The binder covered a surface of the Halanaerobium terminase where helices met an adjoining loop, presenting aliphatic and aromatic side chains among charged groups and exposed backbone. The target sequence may represent one domain of the protein, and the binder was a nanobody (VHH) of 112 residues. All structures and outcomes described here were predicted by computer, and none was tested experimentally.

Target sequence: MSRKIGRTKDNELIKVYSAAEKYVVDIDSVTIGQFDTPGKAEEVAKVEMLRSYGLDYEQAREIVNSNIIISYNFLSDWKEKTDQKVEVVQKGKKWITKINGAYRGEADTKEDAERTADFILVSKQHPKWTVQQCWDYVDQERGS

Starting nanobody: EVQLVESGGGLVQAGGSLRLSCVASGIDTSNIMMAWYRQPPGNERDWVATIILRYTLYADSVKGRFTVSRDNAKNTLYLQMNSLEPEDTATYYCWDDLNGIWGQGTLVTVSS

A model of the two together, with the target as the first chain:
């Protein structure tokens, strides 16, 4: 199973996949390491992503091992023109928006969570539109 | 309700400086990843700078000229922009990565 982790500052794709009971980290199809657990492979991949932006190893590890939720989409993903898997799921009294498995936000209603998802997708599909143009489009398409 | 409100944009001559502010409400931003993006007229949004914990990251085009910072007591993210160039002309947006929320943006125009 191959999983995209993110992209380096130079827009190189970082992914982790399993092969022969190992977990392999690739950057643009170049293997940079293989590991015994998926957690270690993911840690290495995220550290390398952050290092590409100028952090040293210890700084990057501090971030990866913290409780901070990090979306690899914020740095490079907006130029990618791929289909996005949207999930809106209820957790308690909140509605969670996930895109490609990543937490993107929460709302008090399902409608607001879905509206957030629509905005994110429209923004990715129209990278030259302003934020306001994207919201106007979303509201128009939803009949609001 | 989580909101981000950017301010501080305006018209400035090349070589000048501006400081942008992003005031957050509805969420404590001290331990989340926040970022600045910009969108030049007719172009795609570009990443400018990110703050994670106490660490800051910059796009190559602004490194050394721009500084991102955060005042946790005021729940405010800043972008200090020095040595501005006409190519810095854009609408600047604050981004809350946890909630996936943009502000409305603030226009910066750098004249020659």
């Amino acid at each position: 199973m191959s999983r995209k982790i993110g992209r380096t500052k130079d827009n190189e794709l970082i992914k982790v996949y399993s092969a022969a009971e190992k977990y392999v980290v690739d950057i643009d199809s170049v293997t940079i390491g293989q590991f015994d657990t998926p957690g270690k492979a993911e840690e290495v991949a995220k550290v390398e992503m952050l290092r590409s932006y100028g952090l040293d190893y210890e700084q990057a590890r501090e971030i990866v091992n913290s409780n901070i939720i990090i979306s690899y989409n914020f740095l490079s993903d907006w130029k990618e023109k791929t289909d996005q898997k949207v999930e809106v799921v209820q957790k308690g009294k909140k509605w969670i928006t996930k895109i490609n498995g990543a937490y993107r936000g929460e709302a008090d209603t399902k409608e607001d969570a879905e509206r957030t998802a629509d905005f994110i997708l429209v923004s990715k599909q129209h990278p030259k539109w302003t934020v306001q143009q994207c919201w106007d489009y979303v509201d128009q398409e939803r009949g609001s | 309700e989580v909101q981000l409100v950017e301010s501080g944009g305006g018209l400035v001559q090349a070589g000048g400086s501006l400081r942008l502010s992003c005031v957050a409400s509805g969420i404590d931003t001290s331990n989340i990843m926040m970022a600045w993006y910009r969108q030049p007229p007719g172009n795609e949004r570009d990443w400018v700078a990110t703050i994670i914990l106490r660490y800051t990251l910059y796009a190559d085009s602004v490194k050394g000229r721009f500084t991102v910072s955060r005042d946790n007591a005021k729940n405010t993210l800043y972008l200090q922009m020095n040595s501005l160039e006409p190519e810095d002309t854009a609408t600047y947006y604050c981004w809350d990565d946890l909630n996936g929320i943009w502000g409305q943006g603030t226009l910066v125009t750098v004249s020659s």

Residues are numbered sequentially along each chain, without an antibody numbering scheme. Every edit was made in the binder, and each variant was compared with the parent sequence, the best design up to that point.

## Variant 1: positions 33 and 98

In p.Met33Leu/p.Leu98Glu, the edits replaced a CDR1 methionine lying against target Ile70 and Phe74 and a CDR3 leucine touching target Ile69. The variant ranked lower, and the parent sequence was kept. No reliable binding arrangement emerged. Branching at 33 or a charge beside the nonpolar Ile69 might have been responsible.

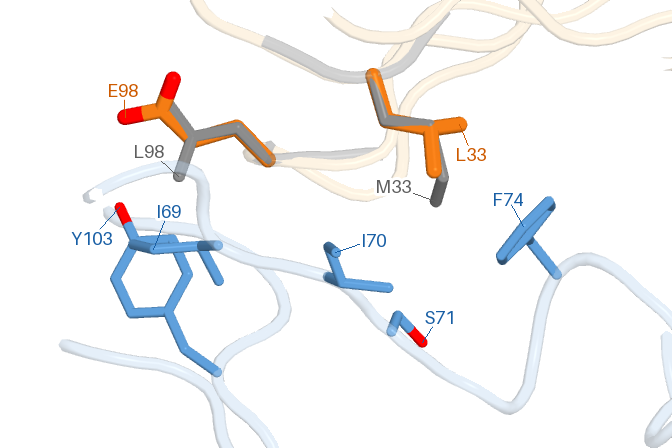
The p.Met33Leu/p.Leu98Glu edits are overlaid on the parent's pose near target Ile69, Ile70 and Phe74, with old side chains gray, new ones orange and target residues blue. Dashes in these pictures mark polar contacts in a single prediction; a bond that most other predictions lack is treated as absent in the text.

## Variant 2: positions 33 and 97

The pair p.Met33Leu/p.Asp97Ser again removed the methionine beside target Ile70 and Phe74, along with a CDR3 aspartate hydrogen-bonded to the backbone of target Ser71. It scored far below the parent sequence and was dropped. Its placement was uncertain, though serine may have been too short to reach that backbone.

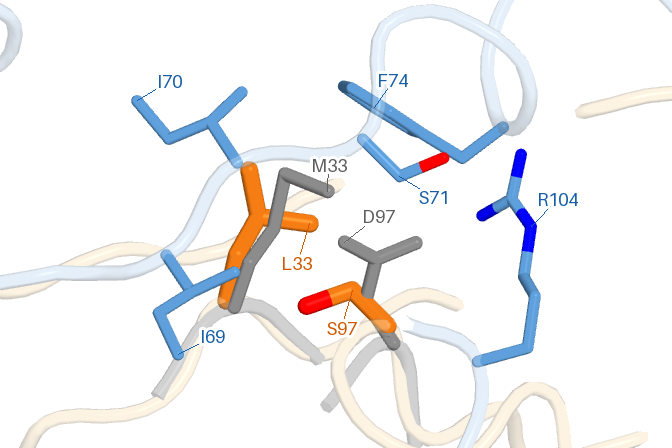
The p.Met33Leu/p.Asp97Ser edits are overlaid on the parent's pose near target Ile70, Ser71 and Phe74.

## Variant 3: positions 57 and 98

Two leucines changed in p.Leu57Tyr/p.Leu98Ile: one in CDR2 that rested on target Tyr53 and Leu55, and the one touching target Ile69. Computed binding went down sharply, and neither edit was retained. The complex could not be modelled reliably. Both replacements were largely hydrophobic, suggesting that shape mattered too.

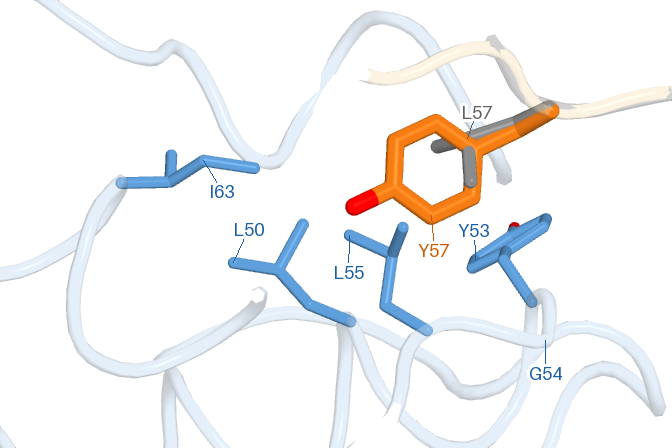
The p.Leu57Tyr edit is overlaid on the parent's pose beside target Tyr53 and Leu55.

## Variant 4: positions 50 and 98

With p.Thr50Tyr/p.Leu98Glu, a CDR2 threonine that grazed target Phe74 was enlarged, and the leucine on target Ile69 became acidic. The combination was predicted to be harmful and was discarded. Without a dependable pose, crowding at Phe74 could not be distinguished from lost packing at Ile69.

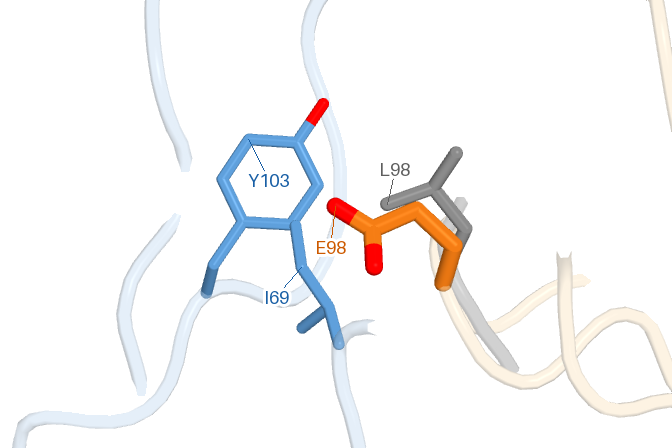
The p.Leu98Glu edit is overlaid on the parent's pose near target Ile69 and Tyr103.

## Variant 5: positions 97 and 98

The edits p.Asp97Asn/p.Leu98Phe altered the CDR3 neighbors that bonded to the target's Ser71 backbone and touched its Ile69. This variant ranked much higher and became the parent sequence.

Asn97 only brushed target residues 69 to 71, while Phe98 met both Ile69 and Glu106. In the binder's framework, Arg45 gained contact with target Val131. The larger ring may have bridged more surface, or removing a negative charge may have eased the approach to Glu106; the effects were not separated.

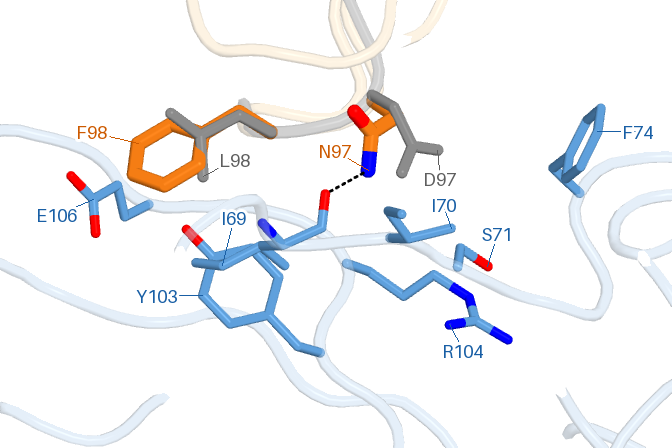
The p.Asp97Asn/p.Leu98Phe edits are shown with target Ile69, Ser71 and Glu106.

## Variant 6: positions 54 and 55

In CDR2, p.Arg54Ser/p.Tyr55Gly replaced both polar partners of target Glu62. Arg54 had formed a salt bridge with it, while Tyr55 had hydrogen-bonded to it and lain across target Leu55, Gln59, Glu62 and Ile63. The pair was expected to hurt greatly and was rejected. No trustworthy pose was found, plausibly because such small residues could supply neither the charge nor the packing.

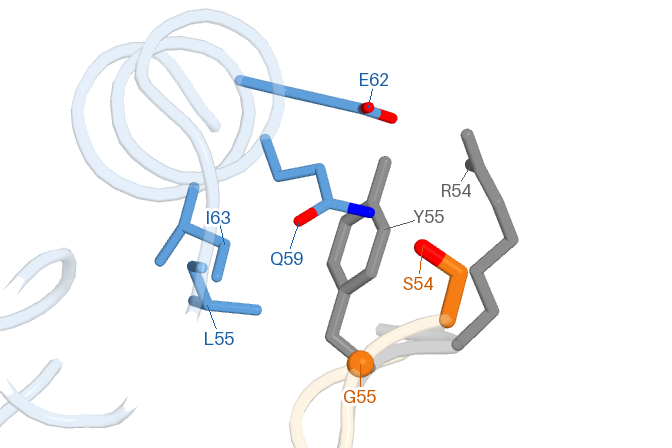
The p.Arg54Ser/p.Tyr55Gly edits are overlaid on the parent's pose by target Leu55, Gln59, Glu62 and Ile63.

## Variant 7: positions 31 and 50

The variant p.Asn31Trp/p.Thr50Met enlarged a CDR1 asparagine that skimmed target Ile68 and the threonine that now rested on target Phe74. It fell far below the parent sequence, which stayed in place. The binder's position was unresolved, and either larger residue might have lacked room.

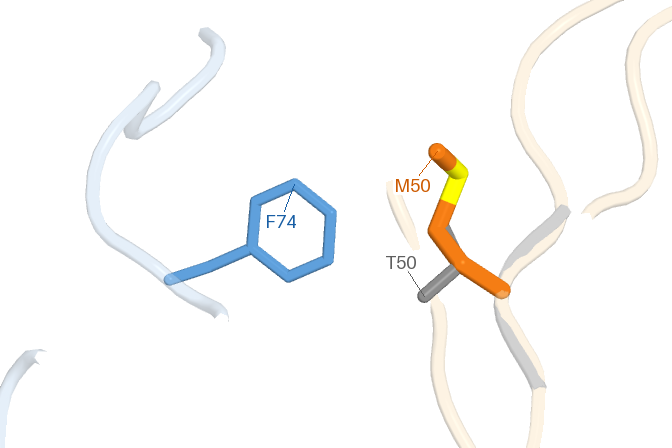
The p.Thr50Met edit is overlaid on the parent's pose next to target Phe74.

## Variant 8: positions 52 and 55

In p.Ile52Leu/p.Tyr55Phe, a CDR2 isoleucine touching target Ile63 and Ile70 became its isomer, and the tyrosine bonded to target Glu62 lost its hydroxyl. Computed binding dropped steeply, so the edits were abandoned. No convincing complex was obtained. Phenylalanine could not donate the hydrogen bond, although altered branching at 52 may also have contributed.

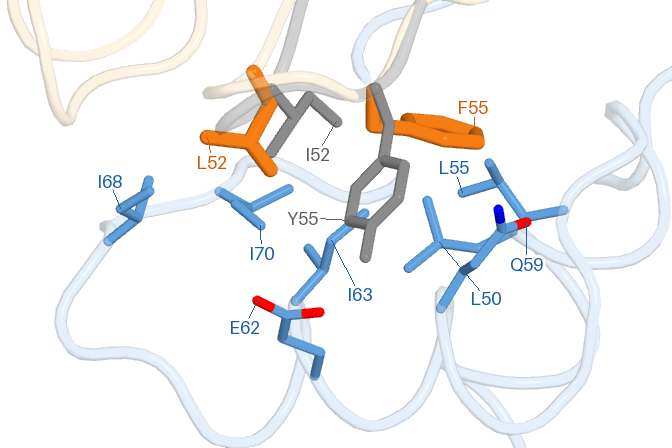
The p.Ile52Leu/p.Tyr55Phe edits are overlaid on the parent's pose near target Glu62, Ile63 and Ile70.

## Variant 9: positions 55 and 98

The pair p.Tyr55His/p.Phe98Val shrank the ring bonded to target Glu62 and removed the one spanning target Ile69 and Glu106. It ranked much lower and was not kept.

His55 preserved the hydrogen bond but no longer packed against Glu62, and Val98 scarcely reached Ile69. The binder shifted, breaking framework hydrogen bonds from Gln39 to the backbone of target Lys128 and Trp129 and from Arg45 to target Ser123. Reduced packing at either edited site may have unsettled these distant contacts.

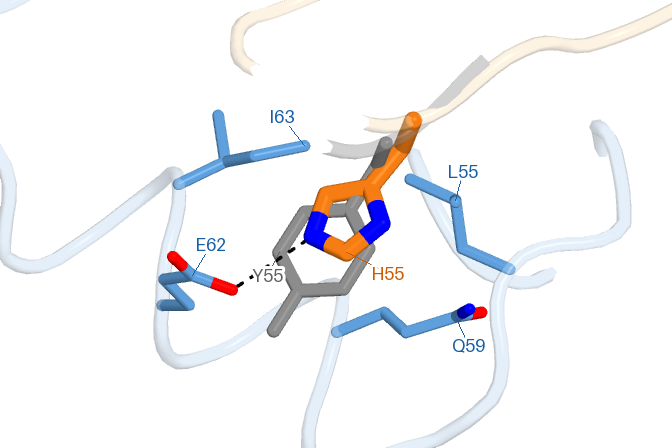
The p.Tyr55His edit is shown with target Leu55, Gln59, Glu62 and Ile63.

## Variant 10: positions 33 and 99

Charges were introduced by p.Met33Glu/p.Asn99Arg, replacing the methionine on target Ile70 and Phe74 and a CDR3 asparagine loosely touching target residues 104 to 106 and Thr116. The edits were predicted to be helpful, and both entered the parent sequence.

Glu33 hydrogen-bonded to the side chain and backbone of target Ser71 while still contacting Phe74, which binder Ile52 now reached too. Arg99 made only light contacts. The new bonds offered the clearest explanation, but arginine's charge near target Glu106 might also have counted.

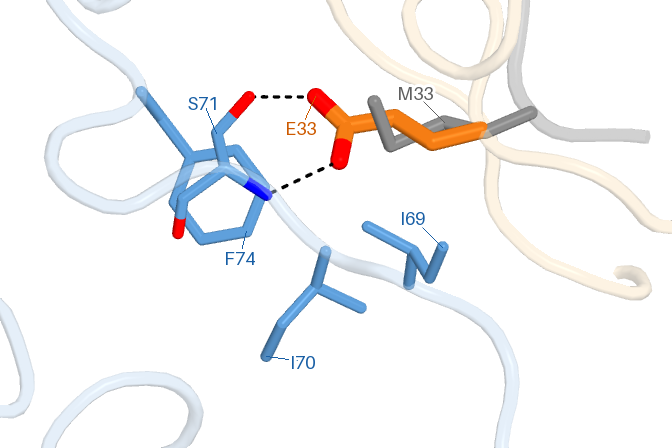
The p.Met33Glu edit is shown with target Ile70, Ser71 and Phe74.

## Variant 11: positions 56 and 98

In p.Thr56Phe/p.Phe98Leu, a CDR2 threonine with no consistent target contact became aromatic, and the phenylalanine now touching target Ile69 and Tyr103 reverted to leucine. The variant scored above the parent sequence and replaced it.

Phe56 likewise found no lasting partner. Leu98 packed against target Glu106 and used its backbone to hydrogen-bond with Tyr103 and the Glu106 backbone. Binder Asn31 and Asn97 gained packing on target Ile68 and Ser71, respectively, and binder Lys63 no longer lay close to the like-charged target Lys9, although the Glu33–Phe74 and Ile52–Ile68 contacts lapsed. The smaller residue may have let CDR3 settle against the target strands, but an indirect effect of Phe56 remained possible.

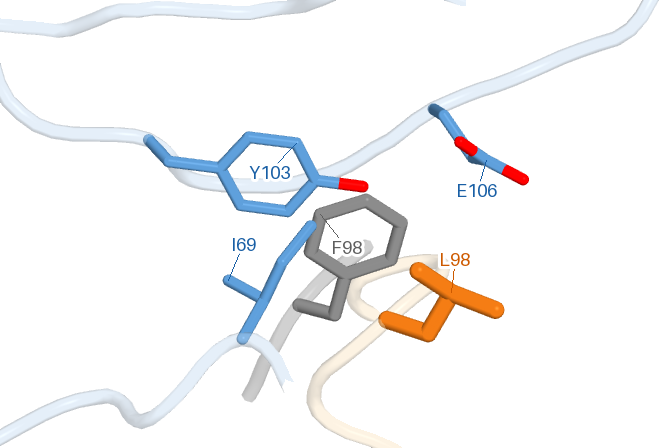
The p.Phe98Leu edit is shown with target Ile69, Tyr103 and Glu106.

## Variant 12: positions 54 and 99

Two arginines were exchanged in p.Arg54Lys/p.Arg99Ser, one salt-bridged to target Glu62 and the other lying lightly near target Glu106. Computed binding went down, leaving the parent sequence unchanged. Lys54 hardly touched Glu62, Ser99 remained loosely engaged, and binder Asn31 left target Ile68. Positive charge alone apparently did not reproduce the reach and geometry of Arg54.

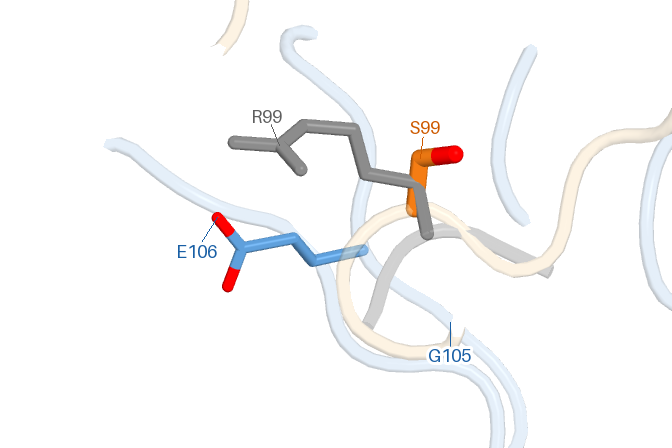
The p.Arg99Ser edit is shown with target Gly105 and Glu106.

## Variant 13: positions 33 and 57

The edits p.Glu33Met/p.Leu57Val removed the glutamate bonded to target Ser71 and shortened the leucine touching target Tyr53, Leu55 and Phe74. They were predicted to be very harmful and were set aside. The binder adopted a different pose, with Met33 on target Tyr53 and Val57 on target Gly54 and Leu55. Losing the polar anchor, the leucine's reach or both may have allowed this.

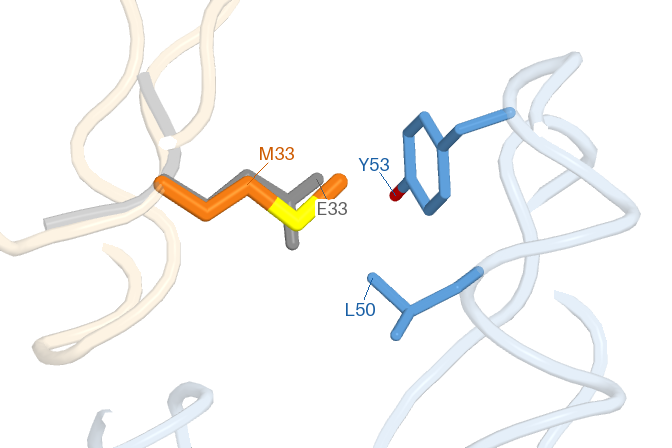
The p.Glu33Met edit is shown near target Leu50 and Tyr53, with the parent binder overlaid on the new pose.

## Variant 14: positions 50 and 57

In p.Thr50Ile/p.Leu57Ile, both original residues had contacted target Phe74, with Leu57 also covering Tyr53 and Leu55. The variant ranked lower and was dropped. Ile50 still touched Phe74 but Ile57 did not, and binder Trp47 and Ile52 lost target Phe74 and Ile70, respectively. Although binder Leu98 gained packing on target Tyr103, the hydrophobic cluster seemed to fit less well.

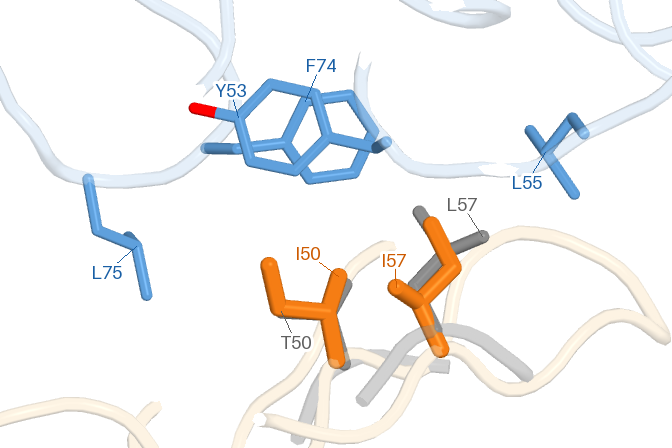
The p.Thr50Ile/p.Leu57Ile edits are shown with target Tyr53, Leu55 and Phe74.

## Variant 15: positions 97 and 99

The pair p.Asn97Arg/p.Arg99Asn swapped two CDR3 residues. Asn97 had bonded to the target's Ile69 backbone and rested on Ser71, while Arg99 had brushed the strand bearing Glu106. The swap was expected to hurt considerably and was rejected. Arg97 kept the bond but lost the Ser71 packing, Asn99 had no persistent contact, and binder Asn31 left target Ile68. Position 97 may have suited a compact residue.

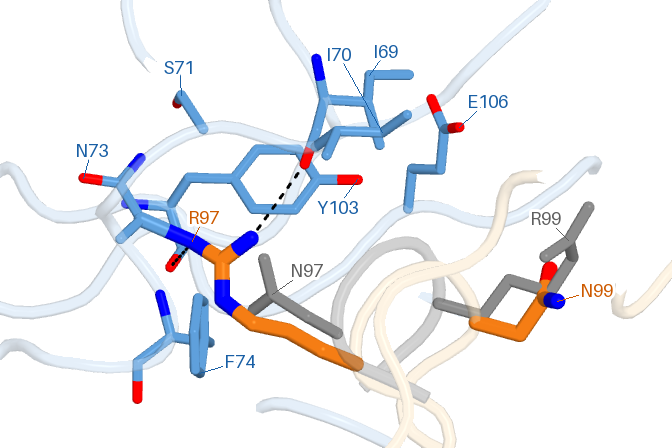
The p.Asn97Arg/p.Arg99Asn edits are shown with target Ile69, Ser71 and Glu106.

## Variant 16: positions 57 and 99

With p.Leu57Tyr/p.Arg99Phe, rings replaced the leucine on target Tyr53, Leu55 and Phe74 and the arginine near target Glu106. The variant scored far below the parent sequence and was discarded.

Tyr57 hydrogen-bonded to target Gln59 and Phe99 packed against Glu106. However, binder residues 57 and Trp47 both lost target Tyr53, while binder Arg45 and Asn31 lost target Trp78 and Ile68. The new contacts apparently did not compensate for the disturbed packing.

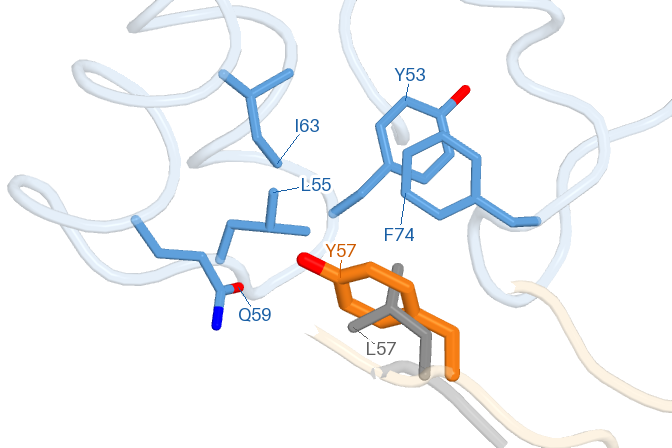
The p.Leu57Tyr edit is shown with target Tyr53, Leu55, Gln59 and Phe74.

## Variant 17: positions 55 and 57

In p.Tyr55Asp/p.Leu57Phe, the tyrosine bonded to target Glu62 became acidic, and the leucine on target Tyr53, Leu55 and Phe74 became aromatic. Computed binding fell markedly, and the parent sequence was retained. No reliable pose emerged. Asp55 could have repelled Glu62, and Phe57 may have been too bulky.

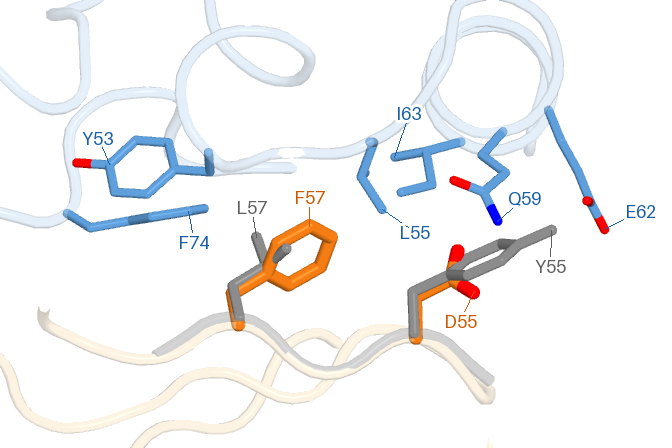
The p.Tyr55Asp/p.Leu57Phe edits are overlaid on the parent's pose near target Tyr53, Leu55, Glu62 and Phe74.

## The resulting design

The best design was variant 11, which differed from the start by p.Met33Glu/p.Thr56Phe/p.Asp97Asn/p.Asn99Arg. It ranked far higher than the starting nanobody, and its interface was predicted with confidence.

Final nanobody: EVQLVESGGGLVQAGGSLRLSCVASGIDTSNIEMAWYRQPPGNERDWVATIILRYFLYADSVKGRFTVSRDNAKNTLYLQMNSLEPEDTATYYCWDNLRGIWGQGTLVTVSS

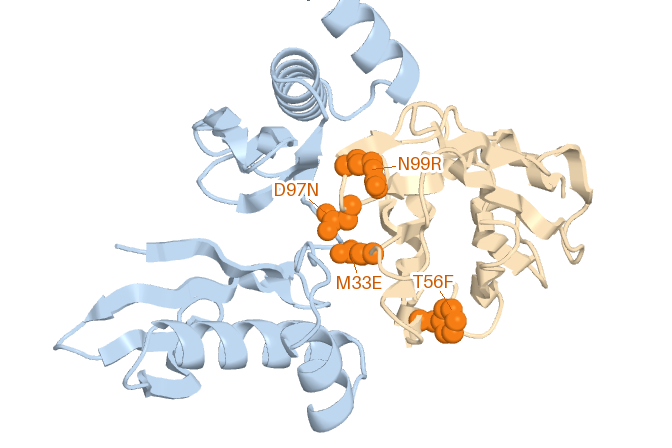
The final complex is shown with the target pale blue, the binder pale orange and side chains that differ from the start as orange spheres.

For this target, the predictions favored a closely fitted hydrophobic center. Binder Trp47, Thr50, Ile52, Leu53 and Leu57 covered the patch formed by target Tyr53, Leu55, Ile63, Ile68, Ile70, Phe74 and Leu75. Beside it, target Glu62 was best served by arginine at binder position 54 and tyrosine at 55. The target loop around Ser71 suited compact hydrogen-bonding partners, Glu33 and Asn97, while leucine at 98 accompanied backbone bonding to the strand carrying Glu106. Arg99 and Phe56 were retained, but their contacts did not establish a role.

The unedited framework extended the modelled interface. Binder Tyr37, Gln39 and Tyr93 bonded to target backbone, Arg45 and Trp102 packed around target Val131, and Glu44 and Asp60 formed salt bridges with target Lys79 and Lys9.

The predictions argued against enlarging position 50, reshaping Leu57, replacing either partner of Glu62, or placing acidic or beta-branched residues at 98. Because edits always came in pairs, these preferences remained inferences, firmest at 55 and 57, where varied replacements all accompanied lower rankings.